Interviewer: The target is a PemK/MazF family toxin from a Micrococcales type II toxin-antitoxin system: MRAVPNNVAENGDVYRVHRDATLDGDDTKTSRPVVCVSMSPHDPVAWKGLPRITTTSMPGDLPSPATPDMPFTRDGHWTLRFLRAVRKDLTGDPALCSFLGTLSEPAKTEALKYYRGRNGTAAG

The starting antibody Fv, numbered sequentially along each chain, is: VH: EVQLVQSGAEVKKPGESLRISCKGSGYNFAGNFISWVRQMPGKGLEWMGRILPSSSIINYSPSFQGHVTLSADKSISTAYLQWSSLKASDTAIYYCARDSVKSTTYKISWGQGTLVTVSS VL: DIQMTQSPSSLSASVGDRVTITCRASQSISNLLNWYQQKPGKAPKLLIYAASYLQSGVPSRFSGRLSGTDFTLTISSLQPEDFATYYCQQTGSAPLTFGQGTKVEIK

A model of the two together, with the target as the first chain:
Amino acid sequence: MRAVPNNVAENGDVYRVHRDATLDGDDTKTSRPVVCVSMSPHDPVAWKGLPRITTTSMPGDLPSPATPDMPFTRDGHWTLRFLRAVRKDLTGDPALCSFLGTLSEPAKTEALKYYRGRNGTAAG
Amino acid sequence: EVQLVQSGAEVKKPGESLRISCKGSGYNFAGNFISWVRQMPGKGLEWMGRILPSSSIINYSPSFQGHVTLSADKSISTAYLQWSSLKASDTAIYYCARDSVKSTTYKISWGQGTLVTVSS
Amino acid sequence: DIQMTQSPSSLSASVGDRVTITCRASQSISNLLNWYQQKPGKAPKLLIYAASYLQSGVPSRFSGRLSGTDFTLTISSLQPEDFATYYCQQTGSAPLTFGQGTKVEIK
């Protein structure tokens, strides 16, 4: 069990992320859950995360059912369609990011593989 | 081009109020943090706080909490630093600064500074 | 709050010297540290962000490294225009504290 992180997200961590904490800028919702799938000291300003969408699932999305171990009341899905770049320097600001928990296995490994599989096969 | 233009130098007496300004242009003012930084004569840089005008999110350094007020007016792209009662120890140069992150590129723009002199 | 201990407070060096300035954070801040140069009467200028990334337009003689909570700024061959005061700033957790500064003077 992981305590509330200061400003260092780890892979598998889920934050509710205010849209102003992201580099993408065009989310119509003020905030949404985002799972960290790429936290690297080689990324200068941001970590990468999959946003959780609860409306219409699309082909290629990763299912994220509501379970008791996460504060999700509705089934949803993680999606690469709106991959987020979340500012590392804002992750520790509770007005912009709040830690929701860390995905349990196997969901954590599935999320990381989902991200890695898409990046490893990027179209030429 | 991003520009931050600060209001002019001020000479005040202890106990007086003051509001100095920082006007931003050339970018989306409301969606970017403005930080305020103090530099006392011969001293280093001190972070005072920041404001995000779109959400009115404010972080204060504990050293300045309760002594200064940060605010912004989005309609004229202007951030403010305000004292209700100045002290002689408030004599300093005050900078505003705005950071911008696009993709992996980080930039920071600084105002020219506002000298505030508080003396009897 | 995170304390940044910057050293040395001043140093004297000659053109061509290798100069190293250190900041230590009181707790982990990942790579969330900026280095600034400030000349008298001017606003600070960003040199390095995220501990090691050189800002556009900054000469390649400037570099940054981190090891744990220890951060260094290195100027590989000091030039006349590099005589200034240098500051680190942690950017990971508000208040976004600066180091005390290092004045680099000509010998």
């Amino acid at each position: 069990m992981r305590a509330v992180p200061n400003n260092v997200a780890e892979n598998g961590d889920v934050y509710r992320v205010h849209r102003d904490a992201t580099l993408d800028g065009d989310d119509t919702k003020t905030s949404r859950p985002v799972v960290c799938v790429s936290m690297s000291p080689h990324d200068p300003v941001a970590w990468k995360g999959l946003p959780r969408i609860t409306t219409t699932s699309m082909p290629g999305d990763l299912p994220s059912p509501a379970t008791p171990d996460m504060p999700f009341t509705r089934d949803g899905h993680w999606t690469l369609r709106f991959l987020r770049a979340v500012r590392k320097d804002l992750t520790g600001d509770p007005a912009l990011c709040s830690f929701l928990g860390t995905l349990s296995e196997p969901a954590k490994t599935e999320a990381l593989k989902y991200y890695r599989g898409r990046n490893g096969t990027a179209a030429g | 081009e991003v520009q931050l233009v600060q209001s002019g130098a001020e000479v005040k007496k202890p106990g007086e109020s003051l509001r100095i300004s920082c006007k931003g242009s050339g970018y989306n003012f409301a969606g970017n943090f403005i930080s305020w930084v103090r530099q006392m004569p011969g001293k280093g840089l001190e972070w005072m706080g920041r404001i995000l005008p779109s959400s009115s999110i404010i972080n204060y350094s504990p050293s300045f909490q309760g002594h200064v007020t940060l605010s912004a007016d989005k309609s004229i792209s202007t951030a403010y630093l305000q004292w209700s009662s100045l002290k002689a120890s408030d004599t300093a140069i005050y900078y505003c600064a705005r950071d911008s992150v696009k993709s992996t590129t980080y930039k920071i723009s600084w105002g020219q500074g506002t000298l505030v002199t508080v003396s009897s | 709050d995170i304390q940044m201990t910057q050293s040395p407070s001043s140093l004297s060096a000659s053109v061509g010297d290798r100069v190293t300035i250190t900041c230590r954070a009181s707790q982990s801040i990942s790579n969330l540290l900026n280095w600034y140069q400030q000349k008298p009467g001017k606003a600070p200028k960003l040199l390095i962000y995220a501990a090691s990334y050189l800002q556009s337009g900054v000469p390649s003689r400037f570099s940054g490294r981190l090891s744990g909570t220890d951060f260094t700024l290195t100027i590989s061959s000091l030039q006349p225009e590099d005589f200034a005061t240098y500051y680190c700033q942690q950017t990971g957790s508000a208040p976004l504290t600066f180091g005390q500064g290092t004045k680099v003077e000509i010998k």

Where does it sit?

Designer: On a site made mostly of loops. I'll label antibody residues VH or VL; unlabelled ones are the target's. VH R50 forms a salt bridge with D93, VH D99 another with R87, and VH F33 rests against L90 and L96. VL L32 lies against K88 and D89, while VL Y49, A50 and Y53 gather around P44. All these structures and outcomes come from computation, not laboratory measurement.

Interviewer: What happens with VH I57M and VH N59H?

Designer: The pair ranks worse than the starting design, our first parent. Methionine still meets A95 and L96, and histidine only grazes D93, as asparagine does. These contacts don't explain the drop.

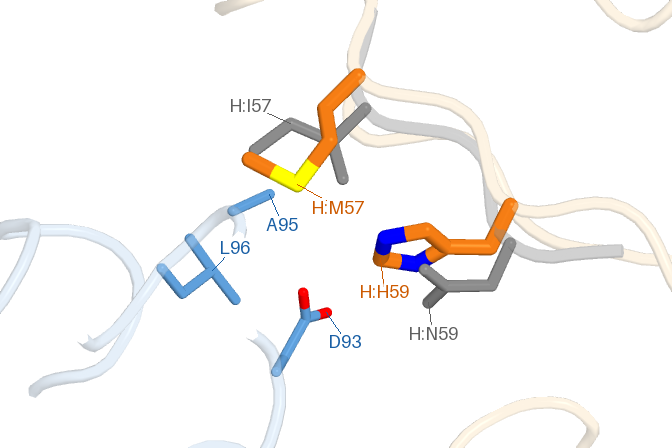
VH I57M and N59H near D93, A95 and L96, with old side chains gray, new ones orange and target residues blue. Throughout, dashed lines are the polar contacts of just the one model drawn; the text follows the consensus of the predictions, so the two can differ.

Interviewer: And VL L32R with VL Y53F?

Designer: That ranks far worse, with no reliable pose. Arginine puts a positive charge where leucine meets K88 and D89, and phenylalanine lacks the hydroxyl for a hydrogen bond to the H42 backbone. Either could matter.

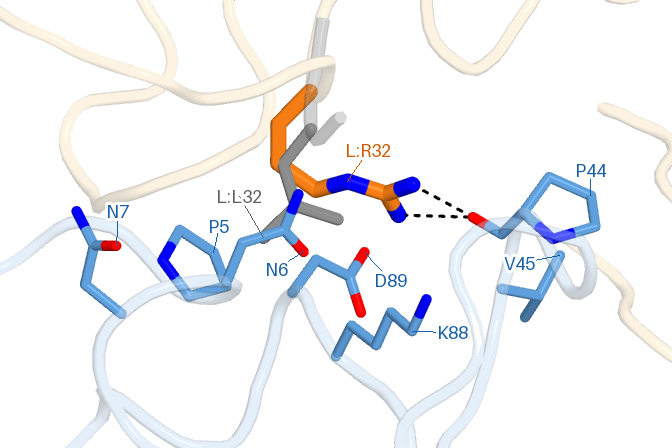
VL L32R with N7, P44, K88 and D89.

Interviewer: What about VL S30I and VL L32W?

Designer: They are predicted to weaken binding greatly, and the pose is uncertain. The original serine only skims V8. Tryptophan may be too large beside K88 and D89, though this trial doesn't isolate it.

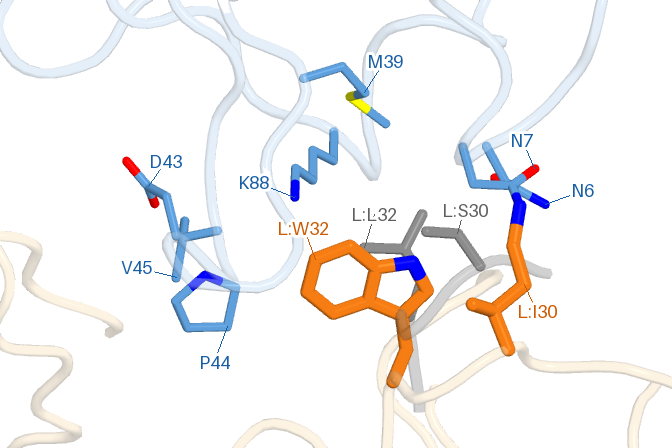
VL S30I and L32W with N6, N7, P44 and K88.

Interviewer: How do VH S55R and VL S93L fare?

Designer: About level with the parent. Both replace glancing contacts: arginine hydrogen-bonds to H18, and leucine lies against N7 and G92. But VH L52 and S54 lose hold of D20, perhaps cancelling the gains.

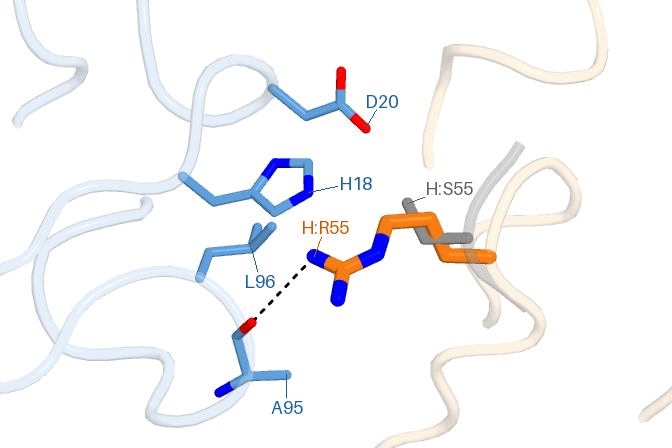
VH S55R with H18, D20, A95 and L96.

Interviewer: What does VH S54K do alone?

Designer: It ranks better and becomes the parent. In CDR-H2, serine's hydrogen bond to D20 gives way to a salt bridge plus packing. A long, positive side chain appears to suit this acidic loop residue, even though VH I57 loses contact with A95.

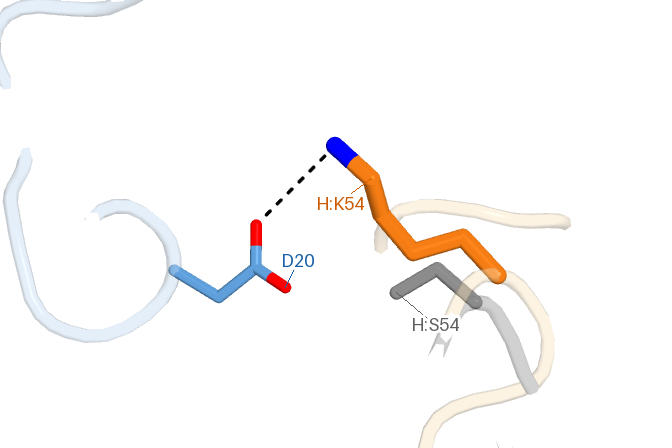
VH S54K beside D20.

Interviewer: And VH Y106L with VL L32T?

Designer: The ranking hardly moves, so the parent stays. Threonine keeps leucine's contacts with K88 and D89, suggesting a smaller residue fits. At VH 106, tyrosine brushes V45, R87 and D89, and leucine just V45.

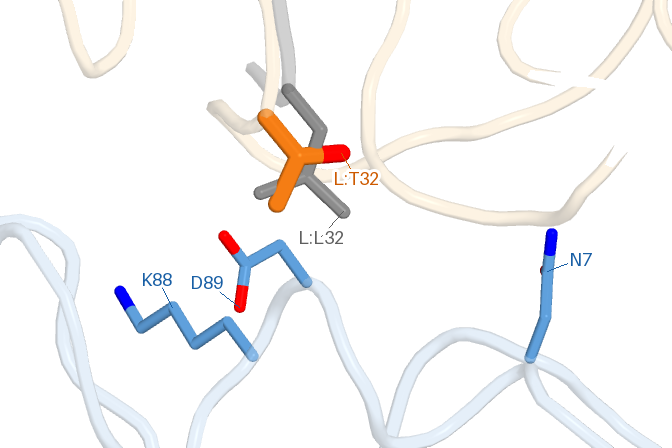
VL L32T with N7, K88 and D89.

Interviewer: Suppose VH Y106L comes with VL N31R instead?

Designer: That combination is predicted to strengthen binding, and both mutations carry forward. The contacts offer no clear reason: leucine again only brushes V45, and arginine finds no stable partner where asparagine grazes P44.

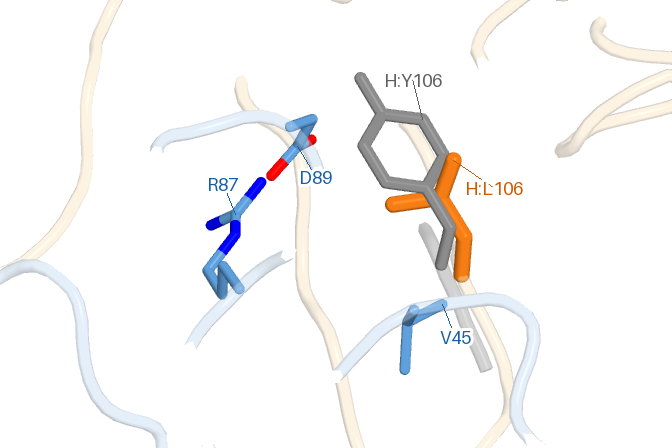
VH Y106L with V45, R87 and D89.

Interviewer: What comes of VL Y53I, T91Y and G92E?

Designer: A far worse ranking, without a dependable pose. Isoleucine cannot make the tyrosine's hydrogen bond, which in this parent goes to the P41 backbone. The other mutations add bulk and negative charge at positions bordering the acidic D89. Their effects can't be separated.

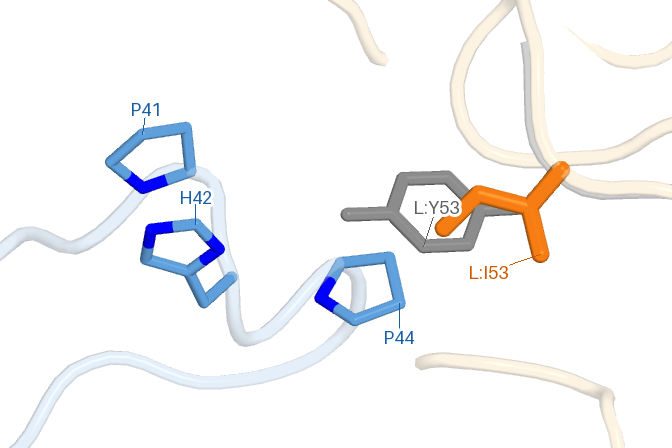
VL Y53I, laid onto the parent's pose, with P41, H42 and P44.

Interviewer: And VH F33M with VH R50N?

Designer: Predicted binding weakens sharply, and no convincing pose emerges. The ring against L90 and L96 is replaced, and short, neutral asparagine cannot form a salt bridge with D93. Losing that charge pair is a plausible cause, but both change together.

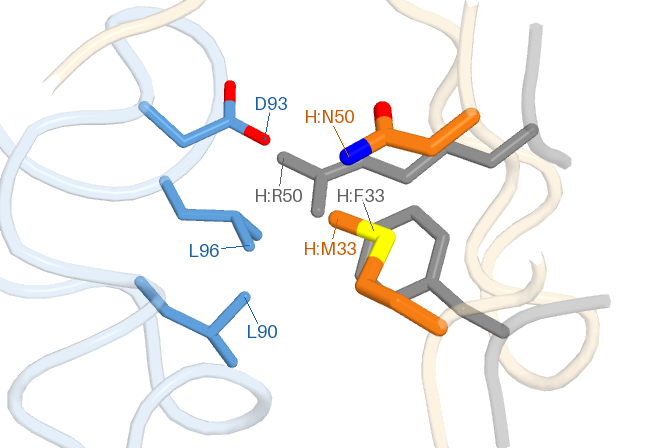
VH F33M and R50N with L90, D93 and L96.

Interviewer: How about VH T104Y and VL L96Y?

Designer: This ranks better, giving a new parent. In CDR-H3, threonine's contact with P44 is exchanged for tyrosine's broader reach across L23, D43 and V45. In CDR-L3, where leucine has no lasting contact, tyrosine hydrogen-bonds to the D89 backbone. VH N59 also gains a hydrogen bond to D93, and VL R31 meets P41, while VH K54 loses its packing against D20. Both tyrosines seem to bridge gaps, though neither is tested alone.

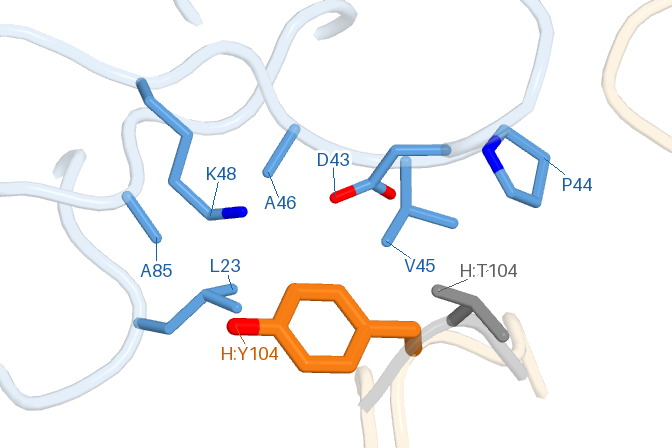
VH T104Y with L23, D43, P44 and V45.

Interviewer: What about VH N32S and VL G92A?

Designer: Predicted binding is essentially unchanged, and neither is kept. VH 32 has no consistent contact either way, and alanine adds only a faint touch on V8. Elsewhere, VH V101 trades its packing for a backbone hydrogen bond to R87, and VH K102 meets L23.

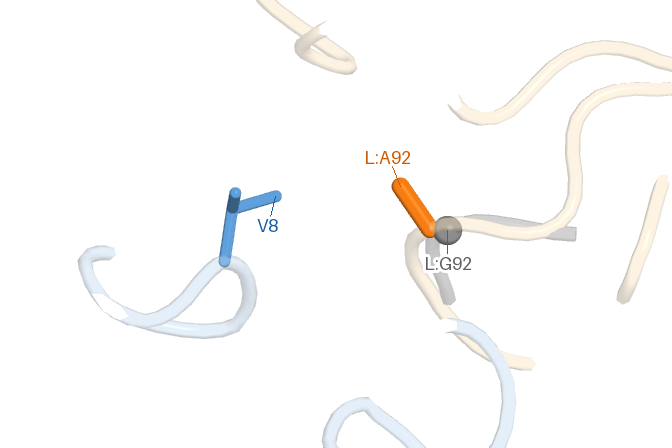
VL G92A beside V8.

Interviewer: And VH F33L with VL S93G and P95T?

Designer: The trio ranks better and is carried forward. Leucine keeps L90 but loses L96, glycine gives up serine's hydrogen bond to N7, and VL 95 stays without a firm contact. VH K54 regains its packing against D20, though close to the positive R19, and VH V101 again swaps packing for the R87 hydrogen bond. The improvement has no obvious source, but VH 33 evidently needn't be aromatic.

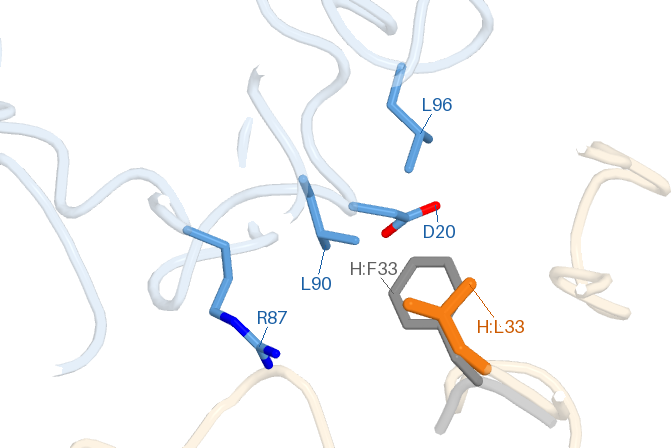
VH F33L with D20, R87, L90 and L96.

Interviewer: What follows from VH S55A and VL Y53V?

Designer: They rank about the same, so the parent stands. Alanine still skims H18 but no longer D20. Valine stays against P44 without the hydrogen bond to P41. That bond therefore looks dispensable, which points toward the accompanying mutations in the earlier VL Y53F and Y53I trials.

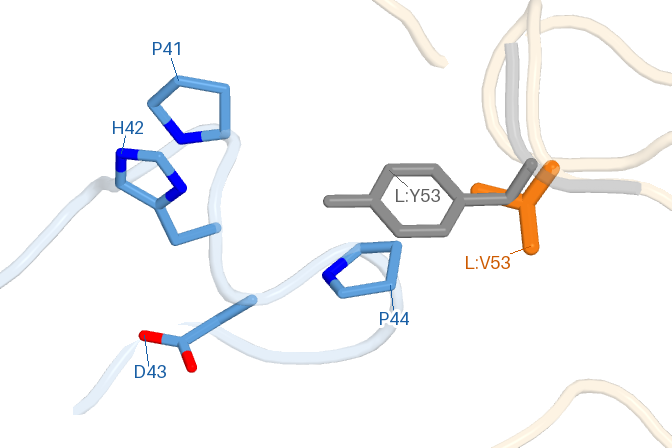
VL Y53V with P41, H42, D43 and P44.

Interviewer: And VH L52R with VH L106N?

Designer: Together they rank far worse. Arginine keeps leucine's contact with D20 and adds a salt bridge, but VH K54 loses that residue entirely, suggesting the two positive side chains compete. Asparagine, like leucine, only brushes V45, R87 and D89, while the backbone hydrogen bond to R87 moves from VH V101 to VH S100. Either mutation could be responsible.

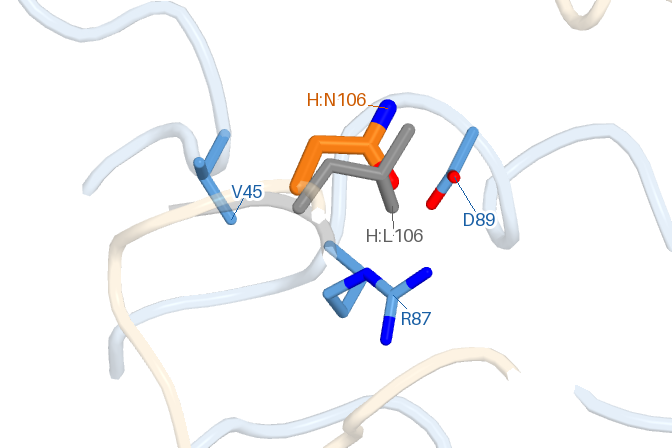
VH L106N with V45, R87 and D89.

Interviewer: Which design comes out best overall?

Designer: The one carrying VH F33L, S54K, T104Y and Y106L with VL N31R, S93G, P95T and L96Y. It ranks far better than the start, and its predicted interface is confident: VH: EVQLVQSGAEVKKPGESLRISCKGSGYNFAGNLISWVRQMPGKGLEWMGRILPKSSIINYSPSFQGHVTLSADKSISTAYLQWSSLKASDTAIYYCARDSVKSYTLKISWGQGTLVTVSS VL: DIQMTQSPSSLSASVGDRVTITCRASQSISRLLNWYQQKPGKAPKLLIYAASYLQSGVPSRFSGRLSGTDFTLTISSLQPEDFATYYCQQTGGATYTFGQGTKVEIK

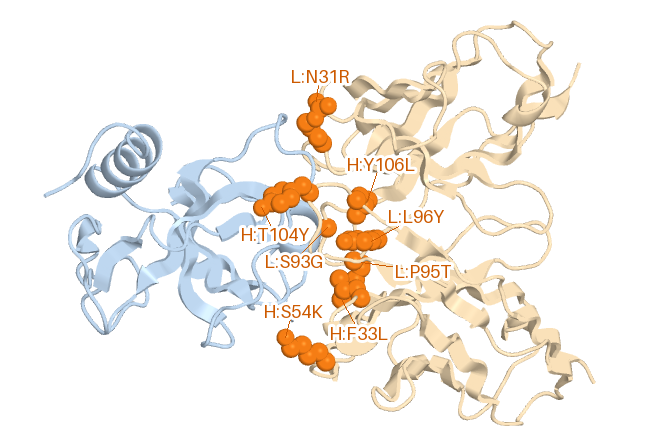
The final complex, with the target pale blue, the antibody pale orange and side chains that differ from the start as orange spheres.

Interviewer: So what does this target want from a binder?

Designer: The predictions favor complementary charges: VH K54 at D20, the only gain traced to a single mutation, alongside the retained VH R50 at D93 and VH D99 at R87. They favor hydrophobic side chains at VH 33 against L90, VH 52 beside D20 and VH 57 against A95 and L96, with VL 49, 50 and 53 covering P44. The best design also has tyrosines at VH 104, reaching L23, and VL 96, hydrogen-bonding to the D89 backbone.

The cautions come from combined mutations, so they are less certain. The predictions disfavor large residues at VL 32, bulk and negative charge at VL 91 and 92, losing the arginine at VH 50, and a second positive charge at VH 52 competing for D20.